The starting design is a nanobody modelled against the enzyme IIB component of a phosphotransferase system from Bacillota. Its framework, CDR1 and CDR2 lie along a helical face of the target, while CDR3 also reaches the neighbouring loops. Every structure here is computed, and every binding outcome is inferred from those structures rather than measured.

Target sequence: MSIVFSRIDDRLIHGQVVTTWANMHRIEQIIILNDKVAGDKTQKNILKMSAPQGIKVQAFPVEKFGEIIKKNEITRRTMLLFTTSVDVLRAVDAGIPIDALNIGGMRFQEGRQRLSKALAVTEEEKQAFQKLLDGGLNITIQMVPNDEKVNLKEVIQ

Starting nanobody: EVQLVESGGGLVQPGGSLRLSCAASGRTSSIYFMAWYRQAPGKGRELVAGILSNGKIKYADSVKGRFTISRDNAKNTLYLQMNSLRPEDTAVYYCVAVLPPRGSGTSYYPFVKQYWGQGTLVTVSS

Folding the sequences together gives this model.
């Protein structure tokens, strides 16, 4: 299966963090699953410009990508990138194969409750994580590969 | 908050040149992306050229080699030098600036704000 890494990072593509993860997994393309980004030409242009050299960047609505992969084989080593657990749940429900999930960052903002330094969630996001955990998804918090892995089960009620 | 004012549009013959300017005021030190978009009559808005704060530049294929984007940080002004103009370059040209919401720090997506200018008309006609 060519989807080899799935990550939540509400900054999407920033700094050396994406380059480090992409090199570790030998990523050839990043697919951002986010309805707002997929519909925003300016955001797509910025993300494509911010990507590491040699890595293709695309963005799709979540369910549309689910339909695309039913009809098409993914041959490039692919990283999936999300901004919220709600979209990850939508992806799983749409049949997109996600075996494990990395959380790089979900920063605090109004309406989010802090669970750790790197993780703040709304009630809806917390419920989405709980449903994903109940479904058996392995979810770990790790901003960069050198950080200690923290299992989401240990920080979520 | 950012305000953007475009200038430099006008009527020019094919093969001619124009230089567009976009003066930015307000929270200009937080701007991490500026770009020119254009909208031809009856068409959607499309990227012409963009520049990130780290200096990376992107051009639309249709303008590569003819247009040059640059930014003067001291003057908070974005420029578009347009050479070898063609009738299909006729459009309203818009300046856009992208920056984090006030007080958010380094947020990029999806929590950024986009500010657009009023547009400046470029007409390329014989």
């Amino acid at each position: 299966m060519s989807i080899v890494f799935s990550r939540i990072d509400d900054r999407l593509i920033h700094g050396q963090v994406v380059t480090t993860w992409a090199n570790m997994h030998r990523i050839e393309q990043i697919i951002i699953l986010n309805d707002k980004v997929a519909g925003d030409k300016t955001q797509k242009n910025i993300l494509k410009m911010s990507a590491p050299q040699g890595i293709k960047v695309q963005a799709f609505p979540v369910e549309k990508f689910g339909e695309i992969i039913k009809k098409n084989e993914i041959t490039r080593r692919t990283m999936l990138l999300f901004t919220t657990s709600v979209d990850v749940l939508r992806a799983v429900d749409a049949g997109i194969p996600i075996d494990a999930l990395n959380i790089g960052g979900m920063r605090f903002q109004e309406g989010r409750q802090r669970l750790s330094k790197a993780l703040a969630v709304t009630e809806e996001e917390k419920q989405a994580f709980q449903k994903l955990l109940d479904g058996g998804l392995n979810i770990t918090i790790q901003m960069v590969p050198n950080d200690e892995k923290v299992n989401l089960k240990e920080v979520i009620q | 908050e950012v305000q953007l004012v475009e200038s430099g549009g006008g009527l020019v013959q094919p093969g001619g040149s124009l230089r567009l300017s976009c003066a930015a005021s307000g929270r200009t030190s937080s701007i991490y992306f500026m770009a020119w978009y254009r909208q031809a009559p009856g068409k959607g808005r499309e990227l012409v050229a963009g520049i990130l704060s780290n200096g990376k530049i992107k051009y639309a294929d249709s303008v590569k080699g003819r247009f040059t984007i640059s930014r003067d940080n001291a003057k908070n002004t974005l420029y578009l030098q347009m050479n070898s103009l063609r009738p299909e370059d006729t459009a309203v040209y818009y300046c856009v600036a992208v920056l984090p919401p006030r007080g958010s720090g380094t947020s990029y997506y999806p929590f950024v704000k986009q500010y657009w200018g009023q547009g400046t008309l470029v007409t390329v006609s014989s």

Numbering is sequential along each chain and follows no antibody scheme. Binder Tyr32, Phe33 and Val98 gather around target Ile46, while binder Phe33, Leu52, Lys56 and Lys58 meet target Met49. Framework Tyr37 hydrogen bonds to target Thr42 and Asn45. In CDR3, Gln114 bonds to target Asp40, Ser107 bonds to target Arg107, and Tyr109 rests against target Leu12, Ile46 and Leu47.

Problem. What does Lys58Gly, which removes a CDR2 side chain, do to the starting design?

Solution. It gives a better predicted binder, which becomes the current lead. Lysine hydrogen bonds to target Asn45 and lies against Met49, whereas glycine only grazes Met49. CDR3 also rearranges: its Tyr108 gains target Gln43 and Ile46, while its Tyr109 leaves target Ile46 and Leu47. The local losses alone do not explain the improvement.

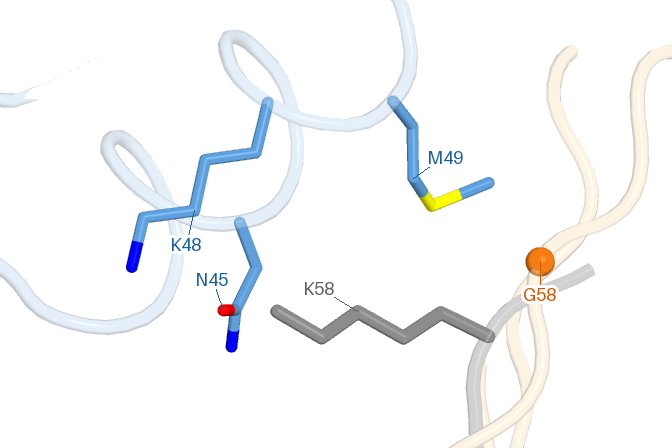
Lys58Gly, with the old side chain in gray, the new residue in orange, and target Asn45, Lys48 and Met49 in blue. These views use one predicted model apiece and draw its polar contacts as dashes; the text follows the consensus of the predictions, so the two can differ.

Problem. How does adding a hydroxyl in CDR1 with Phe33Tyr affect the current lead?

Solution. The variant is about as good a predicted binder, and the lead stays. Either ring covers target Thr42, Ile46 and Met49, so the hydroxyl seems tolerated without adding anything.

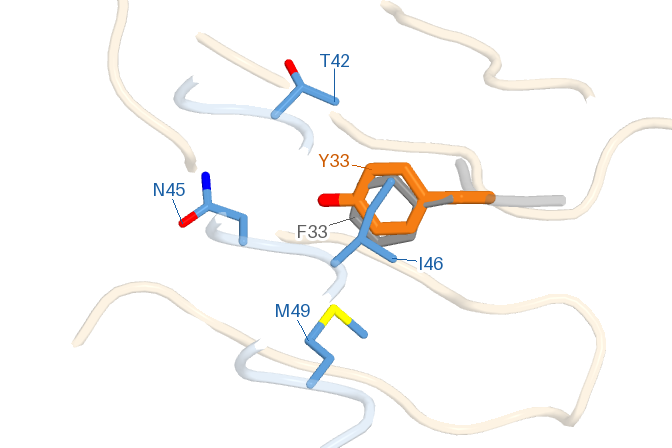
Phe33Tyr beside target Thr42, Asn45, Ile46 and Met49.

Problem. What follows from Gln114Ile, near the end of CDR3?

Solution. A far poorer predicted binder results and is set aside. Glutamine hydrogen bonds to target Asp40 and Thr42, which an isoleucine side chain cannot do. That is a plausible cause, though the variant cannot be placed reliably on the target.

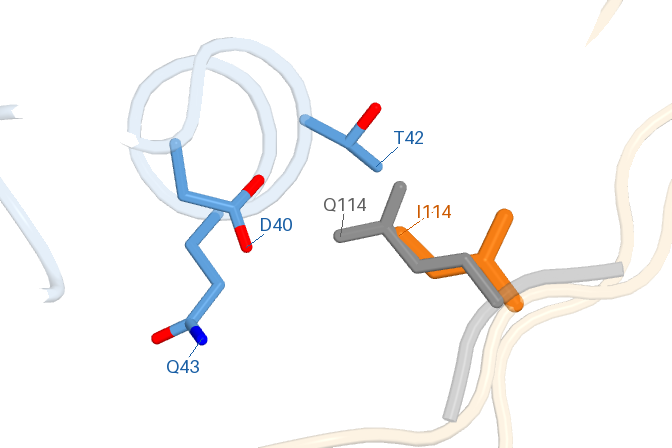
Gln114Ile with target Asp40, Thr42 and Gln43.

Problem. How do the CDR3 replacements Tyr108Phe, Phe111Arg and Gln114Leu fare together?

Solution. They make a much poorer predicted binder and are dropped. In the lead, binder Tyr108 hydrogen bonds to target Gln43, and binder Phe111 touches target Asn34 and Lys36. The variant removes hydrogen-bonding groups at 108 and 114 and may bring a positive charge near that lysine. Its placement is uncertain, and no single replacement can be blamed.

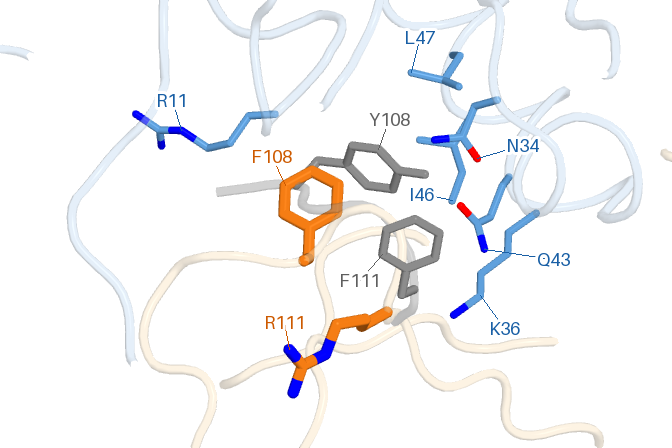
Tyr108Phe and Phe111Arg laid onto the earlier pose, near target Asn34, Lys36, Gln43 and Ile46.

Problem. What about Ser107Ile, Tyr109Ile and Gln114Arg, also in CDR3?

Solution. This variant is a far poorer predicted binder, so the lead stands. The lead's Ser107 and Tyr109 hydrogen bond to target Arg11 and Gln109 respectively. Isoleucine side chains can make neither bond, and arginine may fit the glutamine's site badly, but there is no dependable model of the complex and the effects cannot be separated.

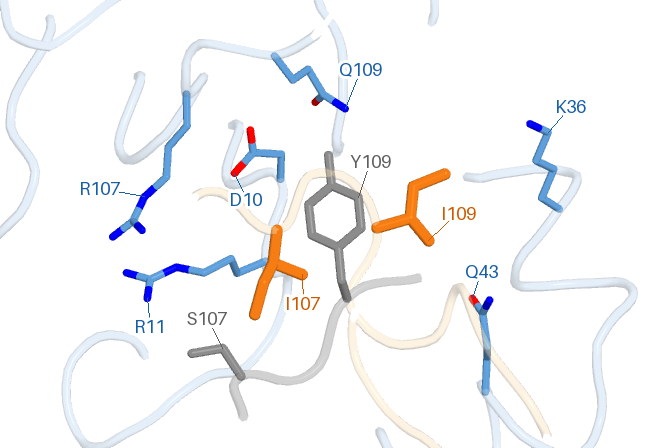
Tyr109Ile and Ser107Ile among target Asp10, Arg11, Arg107 and Gln109.

Problem. Does Leu52Glu in CDR2 help or hurt?

Solution. It yields a much poorer predicted binder and is not kept. Leucine makes a nonpolar contact with target Met49. The variant finds no convincing position, perhaps because a carboxylate is costly to bury against methionine.

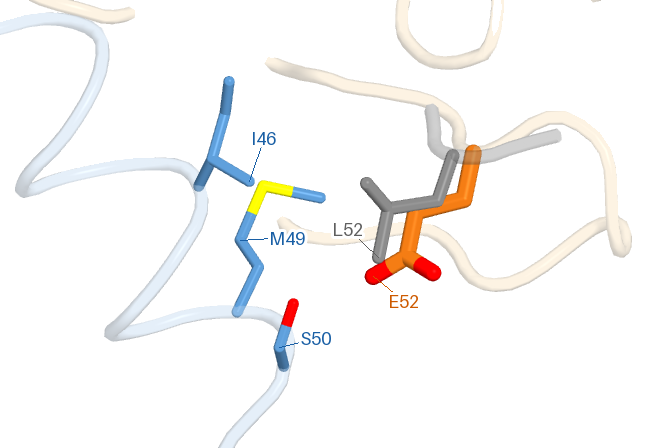
Leu52Glu laid onto the earlier pose, with target Ile46, Met49 and Ser50.

Problem. What happens when Lys56Tyr puts a ring into CDR2?

Solution. The design becomes a far poorer predicted binder, and lysine stays. Its flexible chain lies along target Met49 and donates hydrogen bonds to the backbone of Met49 and Ala51. A rigid ring probably cannot reproduce that reach, although the variant's own contacts are unresolved.

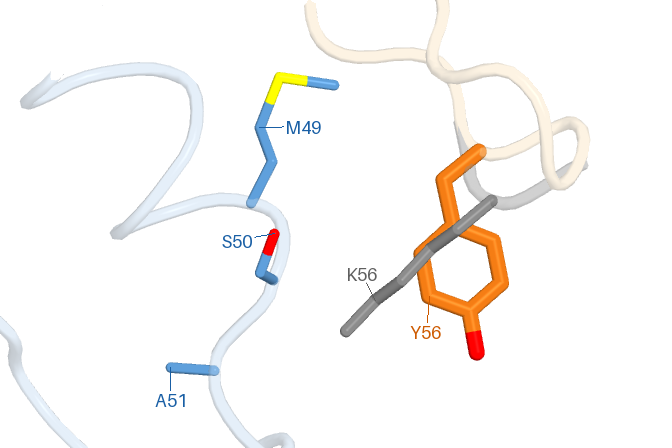
Lys56Tyr near target Met49, Ser50 and Ala51.

Problem. How does a CDR3 carrying Ser107Leu, Tyr109Trp and Gln114Glu compare?

Solution. It makes a much poorer predicted binder, which is discarded. Leucine lacks the hydroxyl that bonds to target Arg11, tryptophan needs more room than tyrosine, and glutamate would bring a like charge toward target Asp40. Any of these could contribute, and the model settles on no trustworthy arrangement.

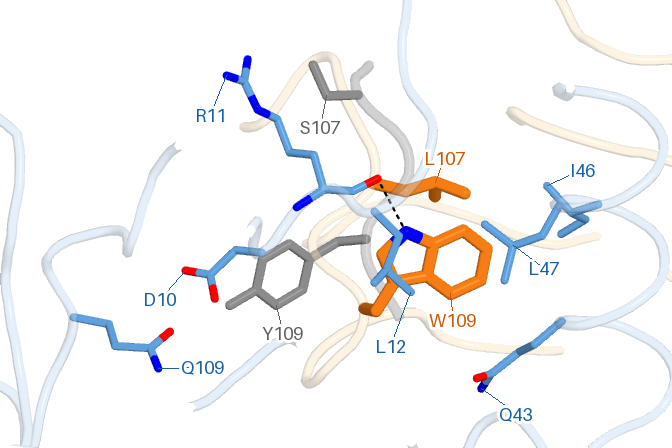
Tyr109Trp and Ser107Leu with target Asp10, Arg11, Leu12, Gln43 and Ile46.

Problem. What comes of combining Phe33Tyr in CDR1 with Thr106Asp and Ser107Leu in CDR3?

Solution. The combination is a better predicted binder, and all three replacements enter the current lead. Binder Thr106 has no steady partner, but aspartate there forms a salt bridge with target Arg11. Position 107 trades its bond to that arginine for nonpolar contact with target Ile46, while position 33 keeps its partners. The pose shifts, bringing binder Tyr108 against target Asp10, Arg11 and Arg107. Since Phe33Tyr alone is neutral, the CDR3 pair is the likelier cause, but neither member is isolated.

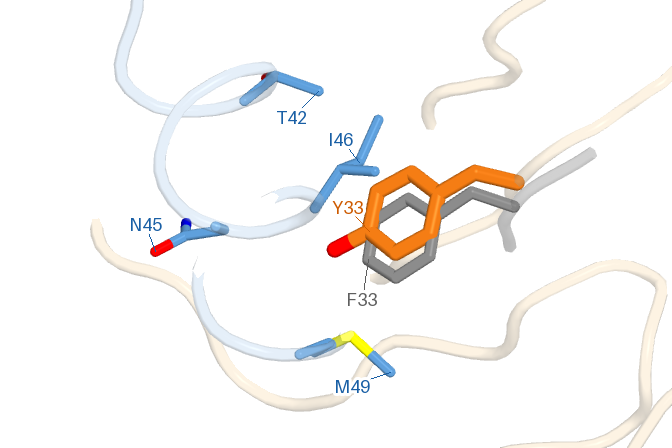
Phe33Tyr with target Thr42, Asn45, Ile46 and Met49.

Problem. What is the effect of Pro110Leu, within CDR3?

Solution. Leucine gives a poorer predicted binder, so proline remains. Proline only brushes target Lys36, and leucine only brushes target Asn34 and Thr83. However, neighbouring binder Tyr109 loses its backbone hydrogen bond to target Asp10, suggesting that proline helps hold the loop in shape.

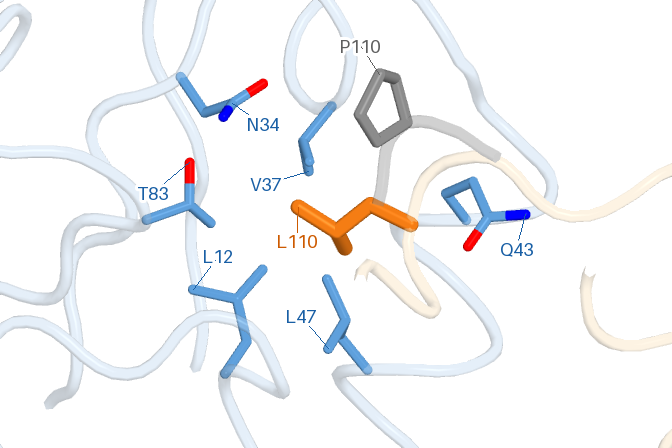
Pro110Leu, with the old binder laid onto the new pose, near target Asn34, Val37, Gln43 and Thr83.

Problem. How does the lead respond to Val98Trp at the base of CDR3?

Solution. The result is a far poorer predicted binder and is left behind. Valine sits against target Ile46, which several other binder residues also contact. Tryptophan is probably too large for that shared space, though no reliable structure confirms it.

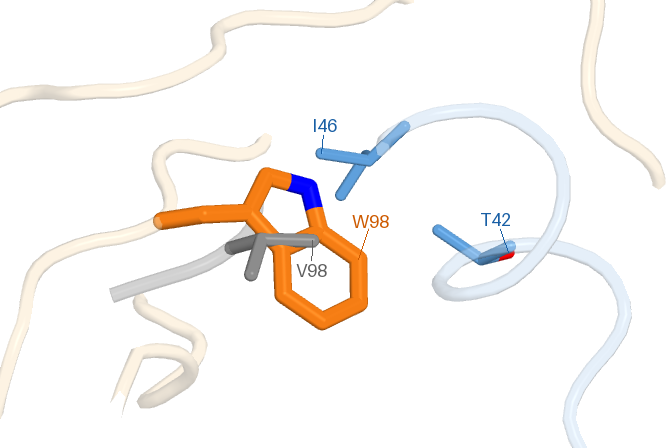
Val98Trp beside target Thr42 and Ile46.

Problem. Phe111Gln exchanges a CDR3 ring for an amide. With what result?

Solution. A better predicted binder emerges and becomes the current lead. Phenylalanine merely leans on target Gln109, whereas glutamine hydrogen bonds to it. An amide seems the better match for this polar loop residue.

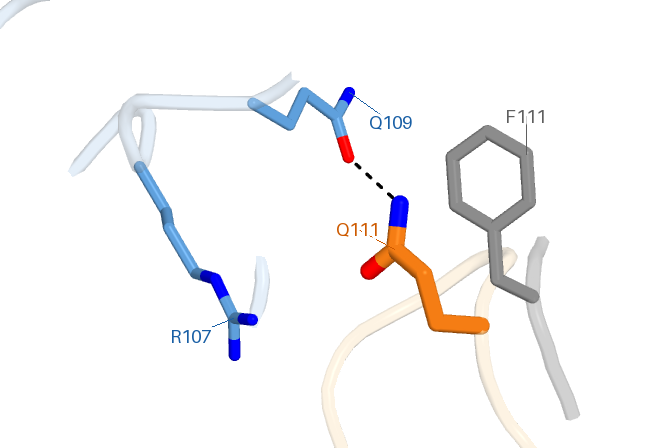
Phe111Gln with target Arg107 and Gln109.

Problem. What does the smaller ring of Tyr109His do in CDR3?

Solution. It makes a much poorer predicted binder, and tyrosine is retained. In the lead, tyrosine nestles among target Arg11, Leu12, Val37, Gln43 and Leu47, its backbone paired with that of target Asp10. Histidine holds no steady contact, perhaps being too small and polar for the site. Binder Asp106 also switches its salt bridge from target Arg11 to Arg107.

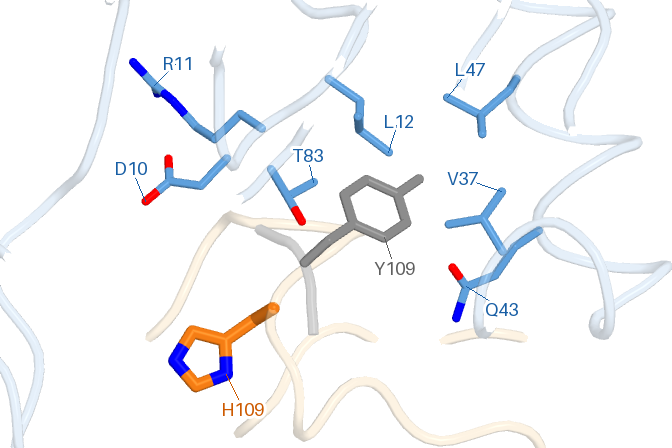
Tyr109His among target Asp10, Arg11, Leu12, Val37, Gln43 and Leu47.

Problem. Where does Leu107Pro, in the same loop, leave the design?

Solution. It is a far poorer predicted binder, and the lead is unchanged. Leucine touches target Ile46, while proline has no lasting partner. Binder Tyr108 and Tyr109 lose contacts too, so proline's restricted backbone may distort the loop.

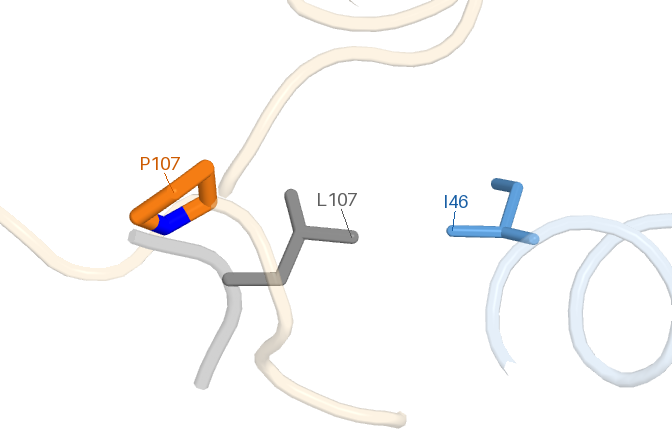
Leu107Pro beside target Ile46.

Problem. How does Tyr109Arg, which adds a positive charge to CDR3, fare?

Solution. As a predicted binder it is much poorer, and it is dropped. Arginine keeps none of tyrosine's contacts steadily, and binder Leu107 comes away from target Ile46. Taken with histidine, this suggests that the site prefers a large, mostly nonpolar ring.

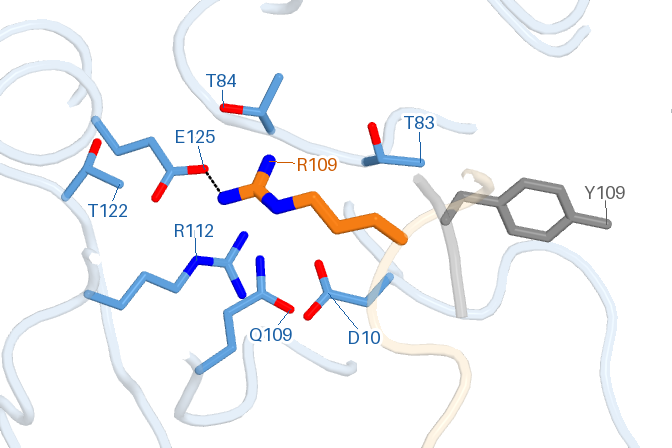
Tyr109Arg with target Asp10, Thr83, Gln109 and Arg112.

Problem. What happens one position earlier in CDR3, with Tyr108Lys?

Solution. The variant is a far poorer predicted binder and is not carried forward. Tyrosine lies against target Asp10, Arg11 and Arg107, whereas lysine makes backbone hydrogen bonds to target Asn34 and Thr83. Framework Tyr37 also loses its hold on target Thr42. Repulsion from the target's arginines may be displacing the loop.

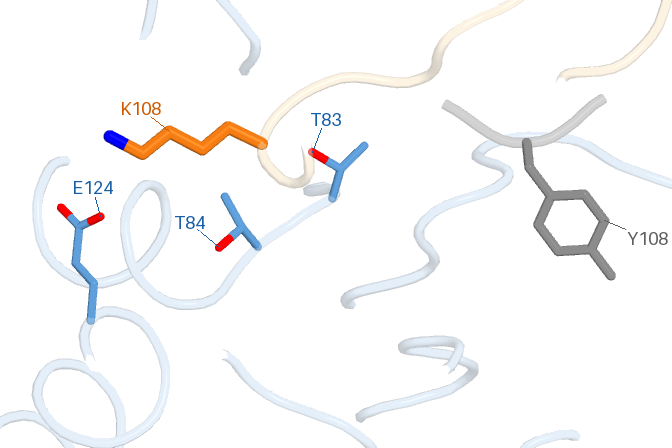
Tyr108Lys, with the old binder laid onto the new pose, near target Thr83, Thr84 and Glu124.

Problem. What does Leu52Arg bring to CDR2?

Solution. It produces a much poorer predicted binder, so leucine stays. The variant has no well-defined placement. With both glutamate and arginine faring badly here, the contact with target Met49 appears to need an uncharged, nonpolar partner.

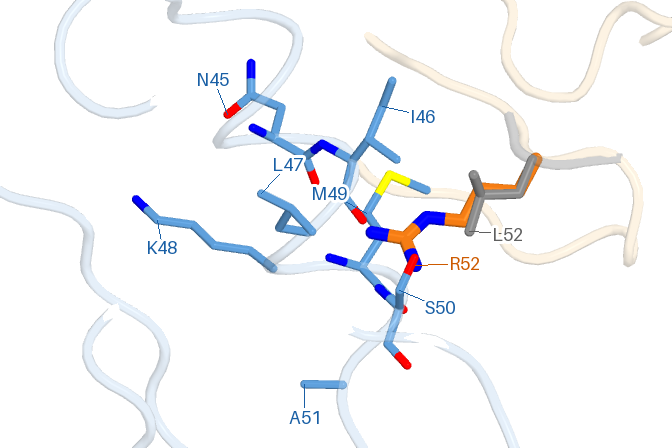
Leu52Arg laid onto the earlier pose, with target Ile46, Lys48, Met49 and Ser50.

Problem. How does Tyr108Gln in CDR3 compare with the current lead?

Solution. It is a better predicted binder and takes over as the lead. In place of the ring's contacts with target Asp10, Arg11 and Arg107, glutamine hydrogen bonds to target Asp10 and Gln109. Binder Ser104 gains a bond to target Arg107, and binder Pro110 engages target Lys36 and Gln43, although binder Gln111 loses its bond to target Gln109. A neutral amide plausibly satisfies this polar patch without lysine's charge.

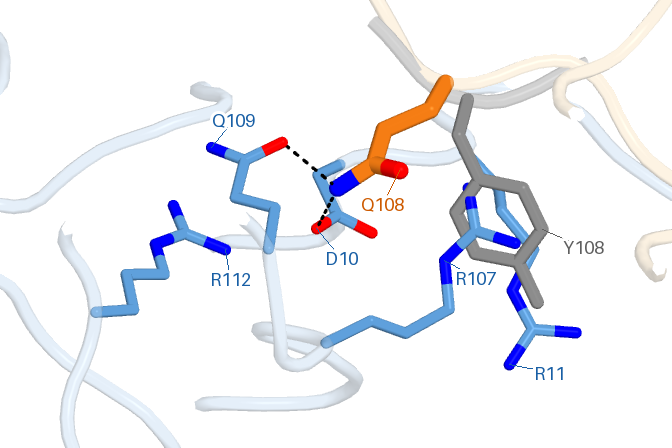
Tyr108Gln among target Asp10, Arg11, Arg107, Gln109 and Arg112.

This variant is the best overall and a far better predicted binder than the start, with a confidently modelled interface. It carries Phe33Tyr, Lys58Gly, Thr106Asp, Ser107Leu, Tyr108Gln and Phe111Gln.

Final nanobody: EVQLVESGGGLVQPGGSLRLSCAASGRTSSIYYMAWYRQAPGKGRELVAGILSNGKIGYADSVKGRFTISRDNAKNTLYLQMNSLRPEDTAVYYCVAVLPPRGSGDLQYPQVKQYWGQGTLVTVSS

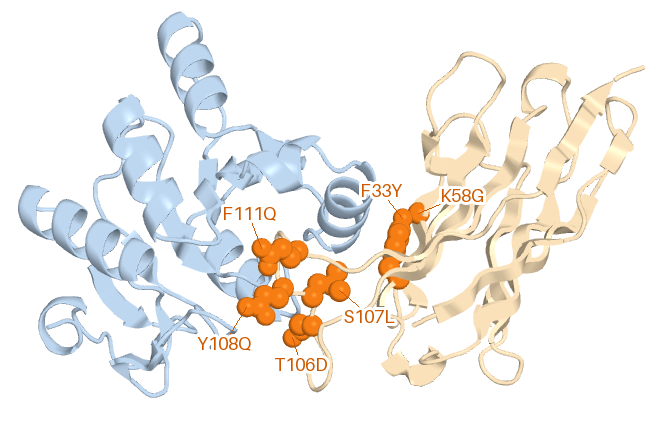
The whole final complex, with the target in pale blue, the binder in pale orange and side chains that differ from the start as orange spheres.

On the target's helical face, the predictions favor nonpolar cover for Ile46 and Met49: an aromatic ring at binder position 33, leucines at 52 and 107, and a compact valine at 98. Around this they favor hydrogen bonds, from binder Tyr37 to target Asn45, binder Lys56 to the backbone of target Met49, and binder Gln114 to target Asp40 and Thr42. Binder position 58 needs no side chain.

Toward the target's loops, they favor binder Tyr109 seated among target Leu12, Val37 and Leu47, with proline following it, an acid at binder position 106 facing target Arg11, and neutral amides at binder positions 108 and 111. In the binder, they disfavor either charge at 52, tyrosine at 56, bulk at 98, proline at 107, lysine at 108, histidine or arginine at 109, and a nonpolar side chain at 114.